# Fitting a helical minibinder to ribose-5-phosphate isomerase

The binder covers a long stretch of the surface of a bacterial ribose-5-phosphate isomerase. At one end, a target helix presents lysine and arginine side chains beside a strand. Next comes a loop bearing a phenylalanine and several aspartates, and then another helix that mixes hydrophobic and basic residues. The 83-residue minibinder lays two helices across this surface.

Target sequence: MELGVSENQIAKTVLLATDHAGFELKEKIKSFLRANNFVVEDLGAFSMDETDDYPVYVHMAGKRVSAEPEKYVAIIFGGSGQGEAIVANRYKNVRAVVCYEIKEDIVKIAREHNDANVLSLGSRFGLDEDEAKEAVLKFLTTPFSGDKRHMRRIAQIDSEPRSENSF

Starting binder sequence: MTREERYAEAKRRIDERYLRDMAEVDEQQRQEARNLLAQLDKSDPDINARRLEIYDRVHEQFQPEAVRLDRERYDALAALRAQ

Predicted starting complex, target first:
Amino acid sequence: MELGVSENQIAKTVLLATDHAGFELKEKIKSFLRANNFVVEDLGAFSMDETDDYPVYVHMAGKRVSAEPEKYVAIIFGGSGQGEAIVANRYKNVRAVVCYEIKEDIVKIAREHNDANVLSLGSRFGLDEDEAKEAVLKFLTTPFSGDKRHMRRIAQIDSEPRSENSF
Amino acid sequence: MTREERYAEAKRRIDERYLRDMAEVDEQQRQEARNLLAQLDKSDPDINARRLEIYDRVHEQFQPEAVRLDRERYDALAALRAQ
Repeated sequence: MELGVSENQIAKTVLLATDHAGFELKEKIKSFLRANNFVVEDLGAFSMDETDDYPVYVHMAGKRVSAEPEKYVAIIFGGSGQGEAIVANRYKNVRAVVCYEIKEDIVKIAREHNDANVLSLGSRFGLDEDEAKEAVLKFLTTPFSGDKRHMRRIAQIDSEPRSENSF
Repeated sequence: MTREERYAEAKRRIDERYLRDMAEVDEQQRQEARNLLAQLDKSDPDINARRLEIYDRVHEQFQPEAVRLDRERYDALAALRAQ
């Protein structure tokens, strides 16, 4: 199957980043994506060092997506996925979402409505390996809708509020 | 074998070579990152900045070979589809 080379989805390199908590899931997703013809860059962690700190690895992914959002998307892993998404969302141009399950189609909605470009997976909550693969594929293969109302709202995420409306 | 079976076999061989070669790059990258991280001063108040510098350096060191392998697989699959 050549999912990573479809004419609609070839443009972006998939960054992977995790601390020790998500290391094993990251390795499985890396192998899966490369076997499915995606271009993948592994940003670490590179071992099960239980003393590592997740913000370092998320900064690796966030700064790249922030600087070149047309070139990169990221999958980040951790225990809960929440702290990782918080760090990622501190970067301009980054729109990180957390996924704990596949049945509500939240990943598809995040792509279609919010042009989400970082997917955060919590290895301790909900998704087994097969479900994580499904969520990741859906994230990587669902296009942004292009709807003008969503584009307008996305453009406001990184803008400062108007000065007459702030306190 | 059918045409579809021959195509699948050829694709499998291209993918297997790519995955083997990329796994070697991954291992070399992992070893280099571990070696550099082991040299860090754990009491450095800026240790996270040092970790980021190491990860960036290691990424740049191995990125050219990873890109080459990705291009080789892409070209091989394109040639296979053209047959």

All structures and binding outcomes described here are computational estimates, and none has been measured. Each variant is built on the working design, meaning the best design so far, and is compared with it.

## Charged contacts with the target's helices

The first variant is K11T/D26L, with both substitutions on binder helix 1. In the starting design, K11 rests against target E2, while D26 forms salt bridges with target K30 and R34.

Computed binding drops sharply, and the variant is set aside. It cannot be placed on the target with confidence, so its contacts are unknown. Leucine has no charge to offer two basic residues, which is a plausible cause, although this pair alone cannot separate the two substitutions.

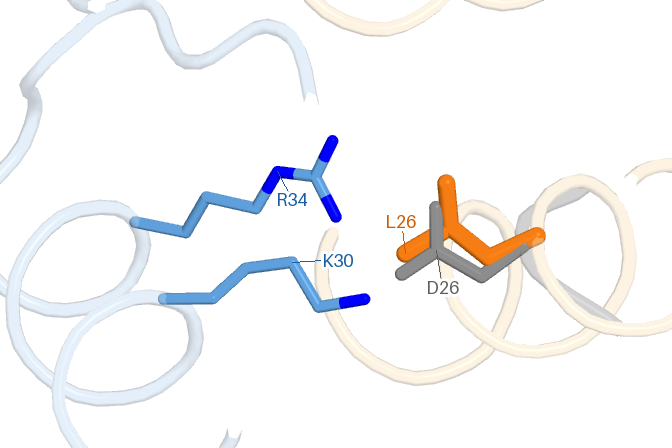
D26L is laid onto the earlier design's pose near target K30 and R34, with the old side chain gray, the new one orange and target residues blue. Throughout, dashed lines are the polar contacts of just the one model drawn; the text follows the consensus of the predictions, so the two can differ.

D26Q/R30W puts a neutral amide in place of the same salt-bridging aspartate. One helical turn along, tryptophan replaces binder R30, which lies against target F46.

The calculation strongly disfavors this pair and finds no reliable bound arrangement. Glutamine can still form hydrogen bonds, so polarity without charge may be insufficient at position 26. The bulky tryptophan could also be responsible.

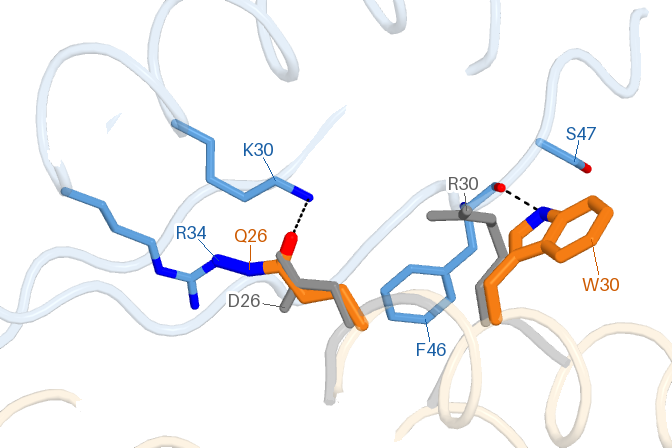
R30W and D26Q are shown with target K30, R34, F46 and S47.

Next, D26L appears alone, removing the carboxylate that pairs with target K30 and R34 while leaving binder K11 intact.

This substitution is expected to reduce affinity greatly, and again the complex cannot be modelled with confidence. D26L is therefore sufficient for a large loss without K11T. The likely explanation, which also fits the glutamine variant, is that two neighboring positive charges need a negative partner when the binder covers them.

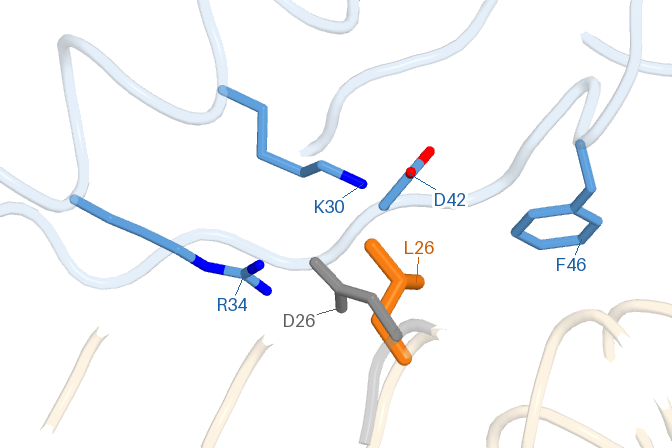
D26L is overlaid on the earlier design's pose among target K30, R34, D42 and F46.

Y18D/D56Q alters both binder helices. Y18 on helix 1 leans on target R34, and D56 on helix 2 makes salt bridges with target K63 and R64.

Computed binding goes far down, leaving the working design unchanged. There is no dependable structure to inspect. The variant gives up both an aromatic surface and a set of charge pairs, and either loss could matter.

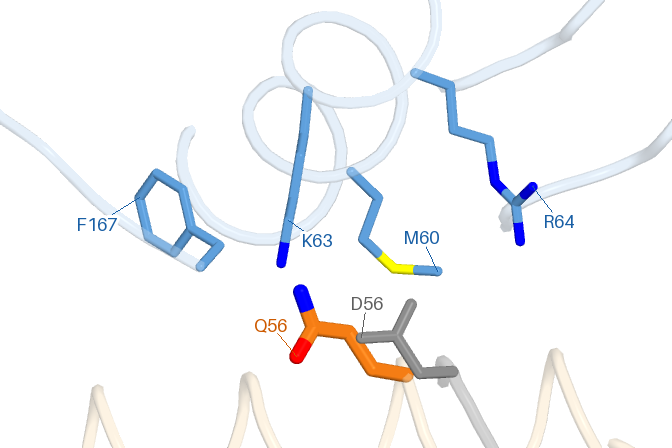
D56Q is shown with target M60, K63, R64 and F167.

## The phenylalanine loop and the neighboring strand

A33I enlarges a small side chain on binder helix 1 that touches target F46.

Computed binding is essentially unchanged, so alanine stays. Isoleucine still meets F46, but binder N48 loses contact with target V56, and binder Y55 with target F46. Any benefit from the extra hydrophobic surface may be offset by these shifts.

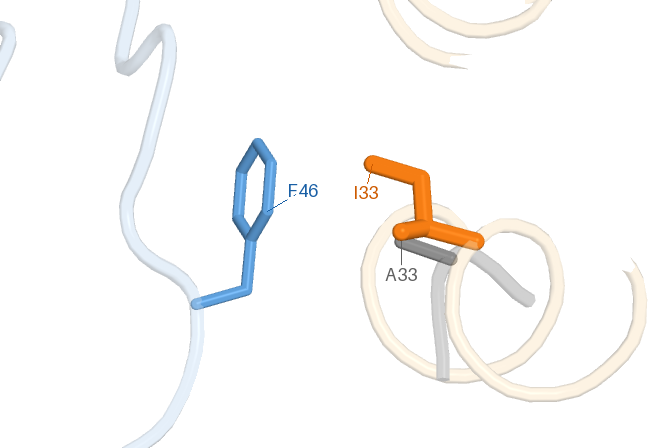
A33I is shown beside target F46.

On binder helix 2, D70I replaces an aspartate that sits against target V39, a hydrophobic strand residue.

The substitution is heavily disfavored by the calculation. Isoleucine keeps the V39 contact, yet binder R73 loses its hydrogen bond to the backbone of target R34. D70 lies about one turn from R73 and may hold that arginine in position through charge attraction. A side chain can thus have a role that its nearest target neighbor does not reveal.

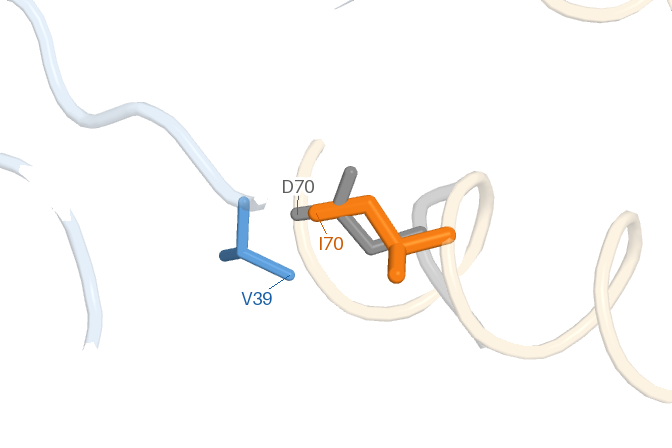
D70I is shown beside target V39.

A33T/D70M revisits both positions, changing the alanine next to target F46 and the aspartate next to target V39.

A large reduction in affinity is expected, and the binder's placement becomes uncertain. Methionine is more flexible than isoleucine but equally unable to supply a negative charge. That fits the proposed role of D70, though a contribution from A33T cannot be excluded.

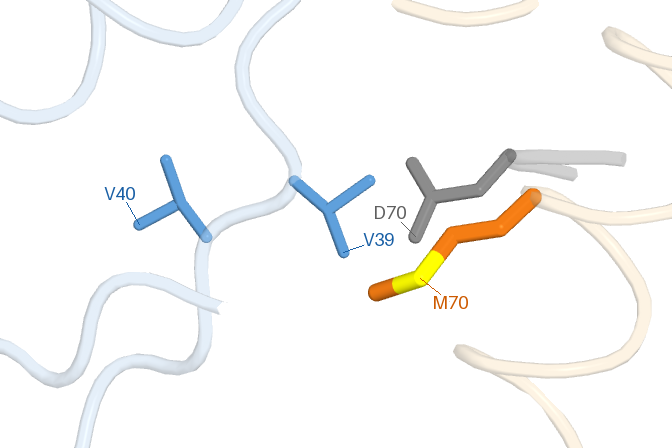
D70M is shown with target V39 and V40.

In M22P/Q63I, the binder residues replaced are M22, which contacts target R34, and Q63, which lies against target E41 and hydrogen-bonds to it.

Computed binding falls steeply, with no trustworthy model of the complex. Proline lacks a backbone amide hydrogen and may distort helix 1, while the isoleucine side chain cannot hydrogen-bond to a glutamate. Either could account for the result.

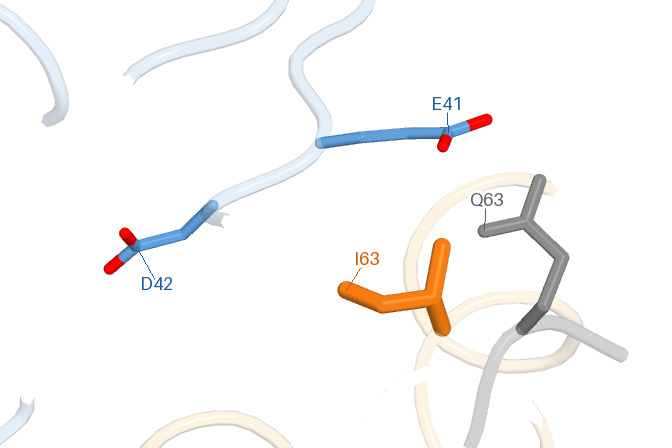
Q63I is shown with target E41 and D42.

## Where helix 2 meets target M60

L52M changes a leucine on binder helix 2 that nestles against target V56 and M60.

Computed binding goes up, and L52M joins the working design. The methionine contacts target H59, M60 and K63. Its longer, unbranched side chain probably follows the target helix more closely, reaching surfaces such as the hydrocarbon portion of the lysine.

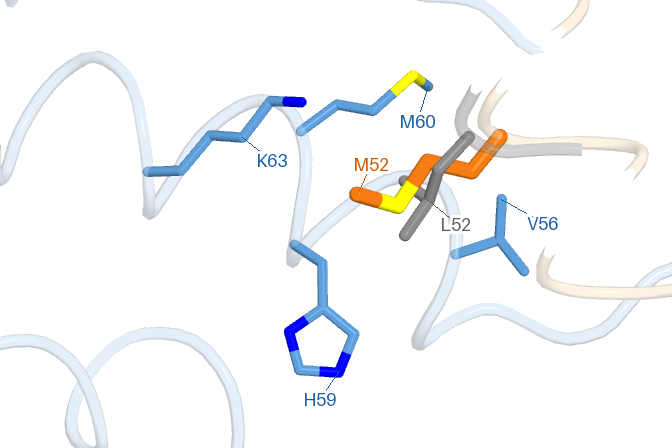
L52M is shown with target V56, H59, M60 and K63.

K42R/D56E preserves the charge at both positions. K42, in a binder loop, has no consistent target partner, whereas D56 pairs with target K63 and R64.

The calculation favors this variant, and both substitutions are carried forward. E56 retains the salt bridge to target R64 and adds contact with M60, although the K63 bridge is absent in this model. Binder R42 makes no stable contact here, and farther away binder K11 picks up a contact with target E2. Glutamate's extra methylene may allow packing and charge pairing together, but neither substitution is tested alone.

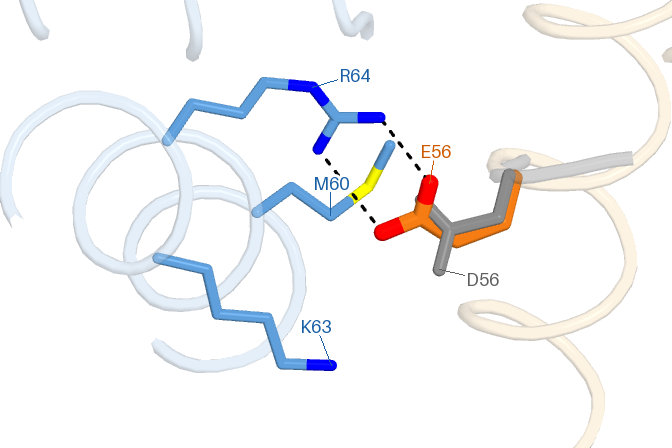
D56E is shown with target M60, K63 and R64.

## Around target R34

Y18M exchanges the binder's aromatic ring against target R34 for a flexible, nonpolar chain.

This is expected to reduce affinity substantially, and tyrosine is retained. M18 finds no lasting contact with the target. Binder Y55 gains contact with target V56, but binder K11 parts from target E2, and binder R51 loses its salt bridge to target D49 and hydrogen bond to T51. The flat ring likely offers the target arginine a surface that methionine cannot, and the distant changes suggest it helps seat the whole binder.

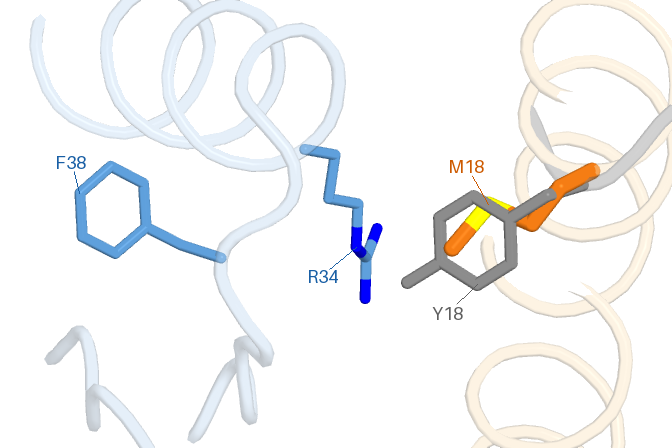
Y18M is shown with target R34 and F38.

K11T/R73T shortens two basic binder residues. K11 touches target E2 and forms a salt bridge with it. R73 hydrogen-bonds to the backbone of target R34 and F38, and also to N37, against which it rests.

Computed binding goes down, so the pair is dropped. T11 only grazes E2, and T73 has no persistent partner. Threonine is probably too short to replace the arginine's hydrogen bonds, though the lost charge pair at position 11 may contribute.

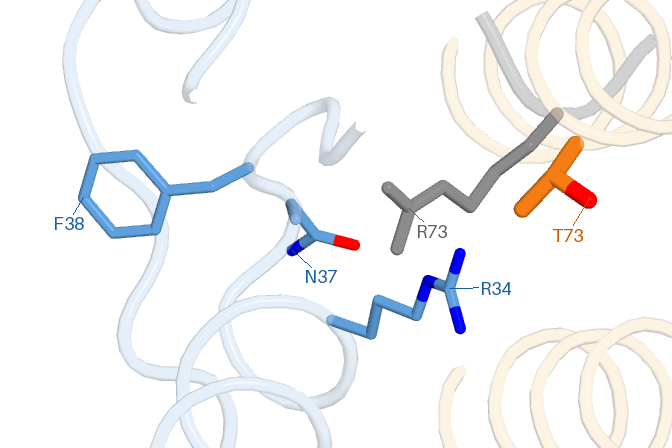
R73T is shown with target R34, N37 and F38.

## From the central hydrophobic patch to the strand

Y55L replaces a tyrosine on binder helix 2 that sits among target F46, Y57 and M60 and hydrogen-bonds to Y57.

The substitution is expected to enhance affinity and enters the working design. Leucine touches the same residues without the hydrogen bond. Meanwhile, the binder's own R34 gains a hydrogen bond to the backbone of target F46 and a contact with S47. The smaller side chain may fit this patch better and let helix 1 settle against the target loop.

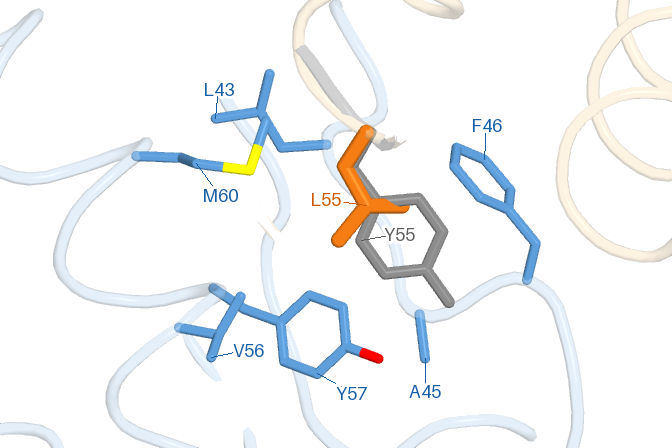
Y55L is shown with target L43, A45, F46, V56, Y57 and M60.

Y7H/M22R makes two changes on binder helix 1. Y7 has no regular contact with the target, and M22 lies along target R34.

The calculation shows no clear preference, and the working design stands. R22 still touches target R34 and adds a hydrogen bond to the backbone of target V40, but it brings two positive charges close together. Packing is also lost between binder R34 and target S47, and between binder Q63 and target E41. These gains and costs may roughly cancel.

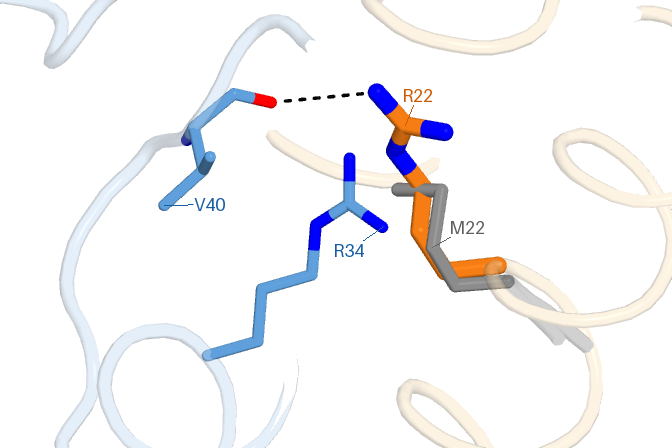
M22R is shown with target R34 and V40.

D70F places an aromatic ring where the binder's aspartate meets target V39.

Computed binding declines markedly, and aspartate remains. Phenylalanine touches V39, but binder R73 again loses its hydrogen bond to the backbone of target R34. Binder Y18 also leaves target R34, and binder R51 loses its bond to the backbone of target T51. Seeing the R73 bond disappear with both isoleucine and phenylalanine strengthens the inference that D70 positions that arginine.

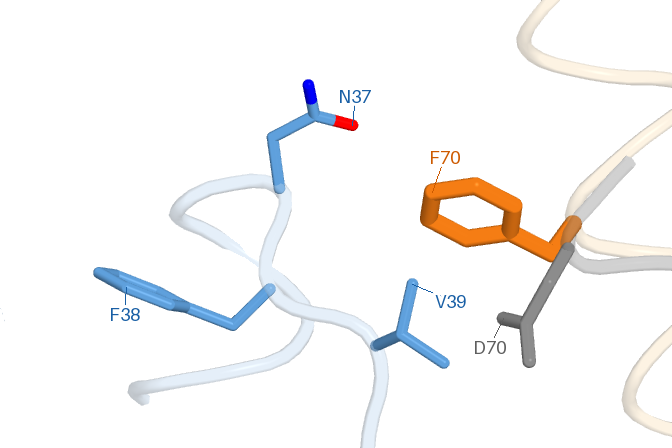
D70F is shown with target N37, F38 and V39.

## The interface as a whole

The best design carries K42R/L52M/Y55L/D56E. Its computed binding is far above that of the starting design, and its interface is predicted with confidence.

Final binder sequence: MTREERYAEAKRRIDERYLRDMAEVDEQQRQEARNLLAQLDRSDPDINARRMEILERVHEQFQPEAVRLDRERYDALAALRAQ

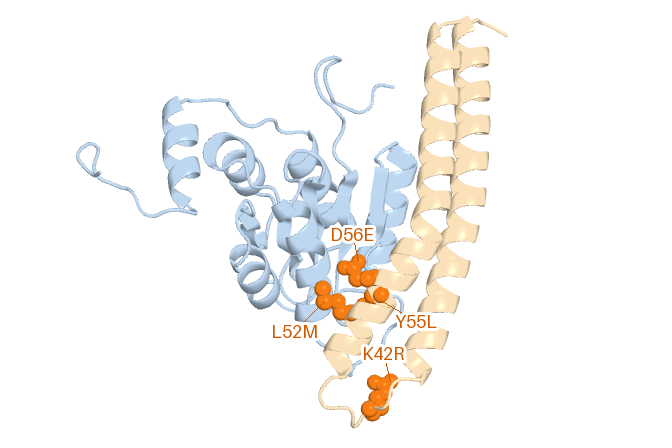
The final complex shows the target in pale blue and the binder in pale orange, with side chains that differ from the start as orange spheres.

The predictions favor a binder with aliphatic side chains against the target's hydrophobic patch: methionine at 52 beside target V56, H59, M60 and K63, and leucine at 55 against target F46, Y57 and M60. They also favor acids opposite both basic pairs, with binder D26 facing target K30 and R34, and E56 reaching target K63 and R64 in the final model. In that model binder R42 also meets target D49 and T51, although its benefit is not separated from that of E56.

Around target R34, the calculations prefer an aromatic Y18 and an acidic D70 on the binder, and probably a long R73 that can reach the target backbone. Binder positions 22 and 33 accept arginine and isoleucine, respectively, without predicted gain. The changes to avoid are removing the charge at 26, removing the ring at 18, making 70 hydrophobic merely because it faces a valine and, less certainly, putting proline within helix 1.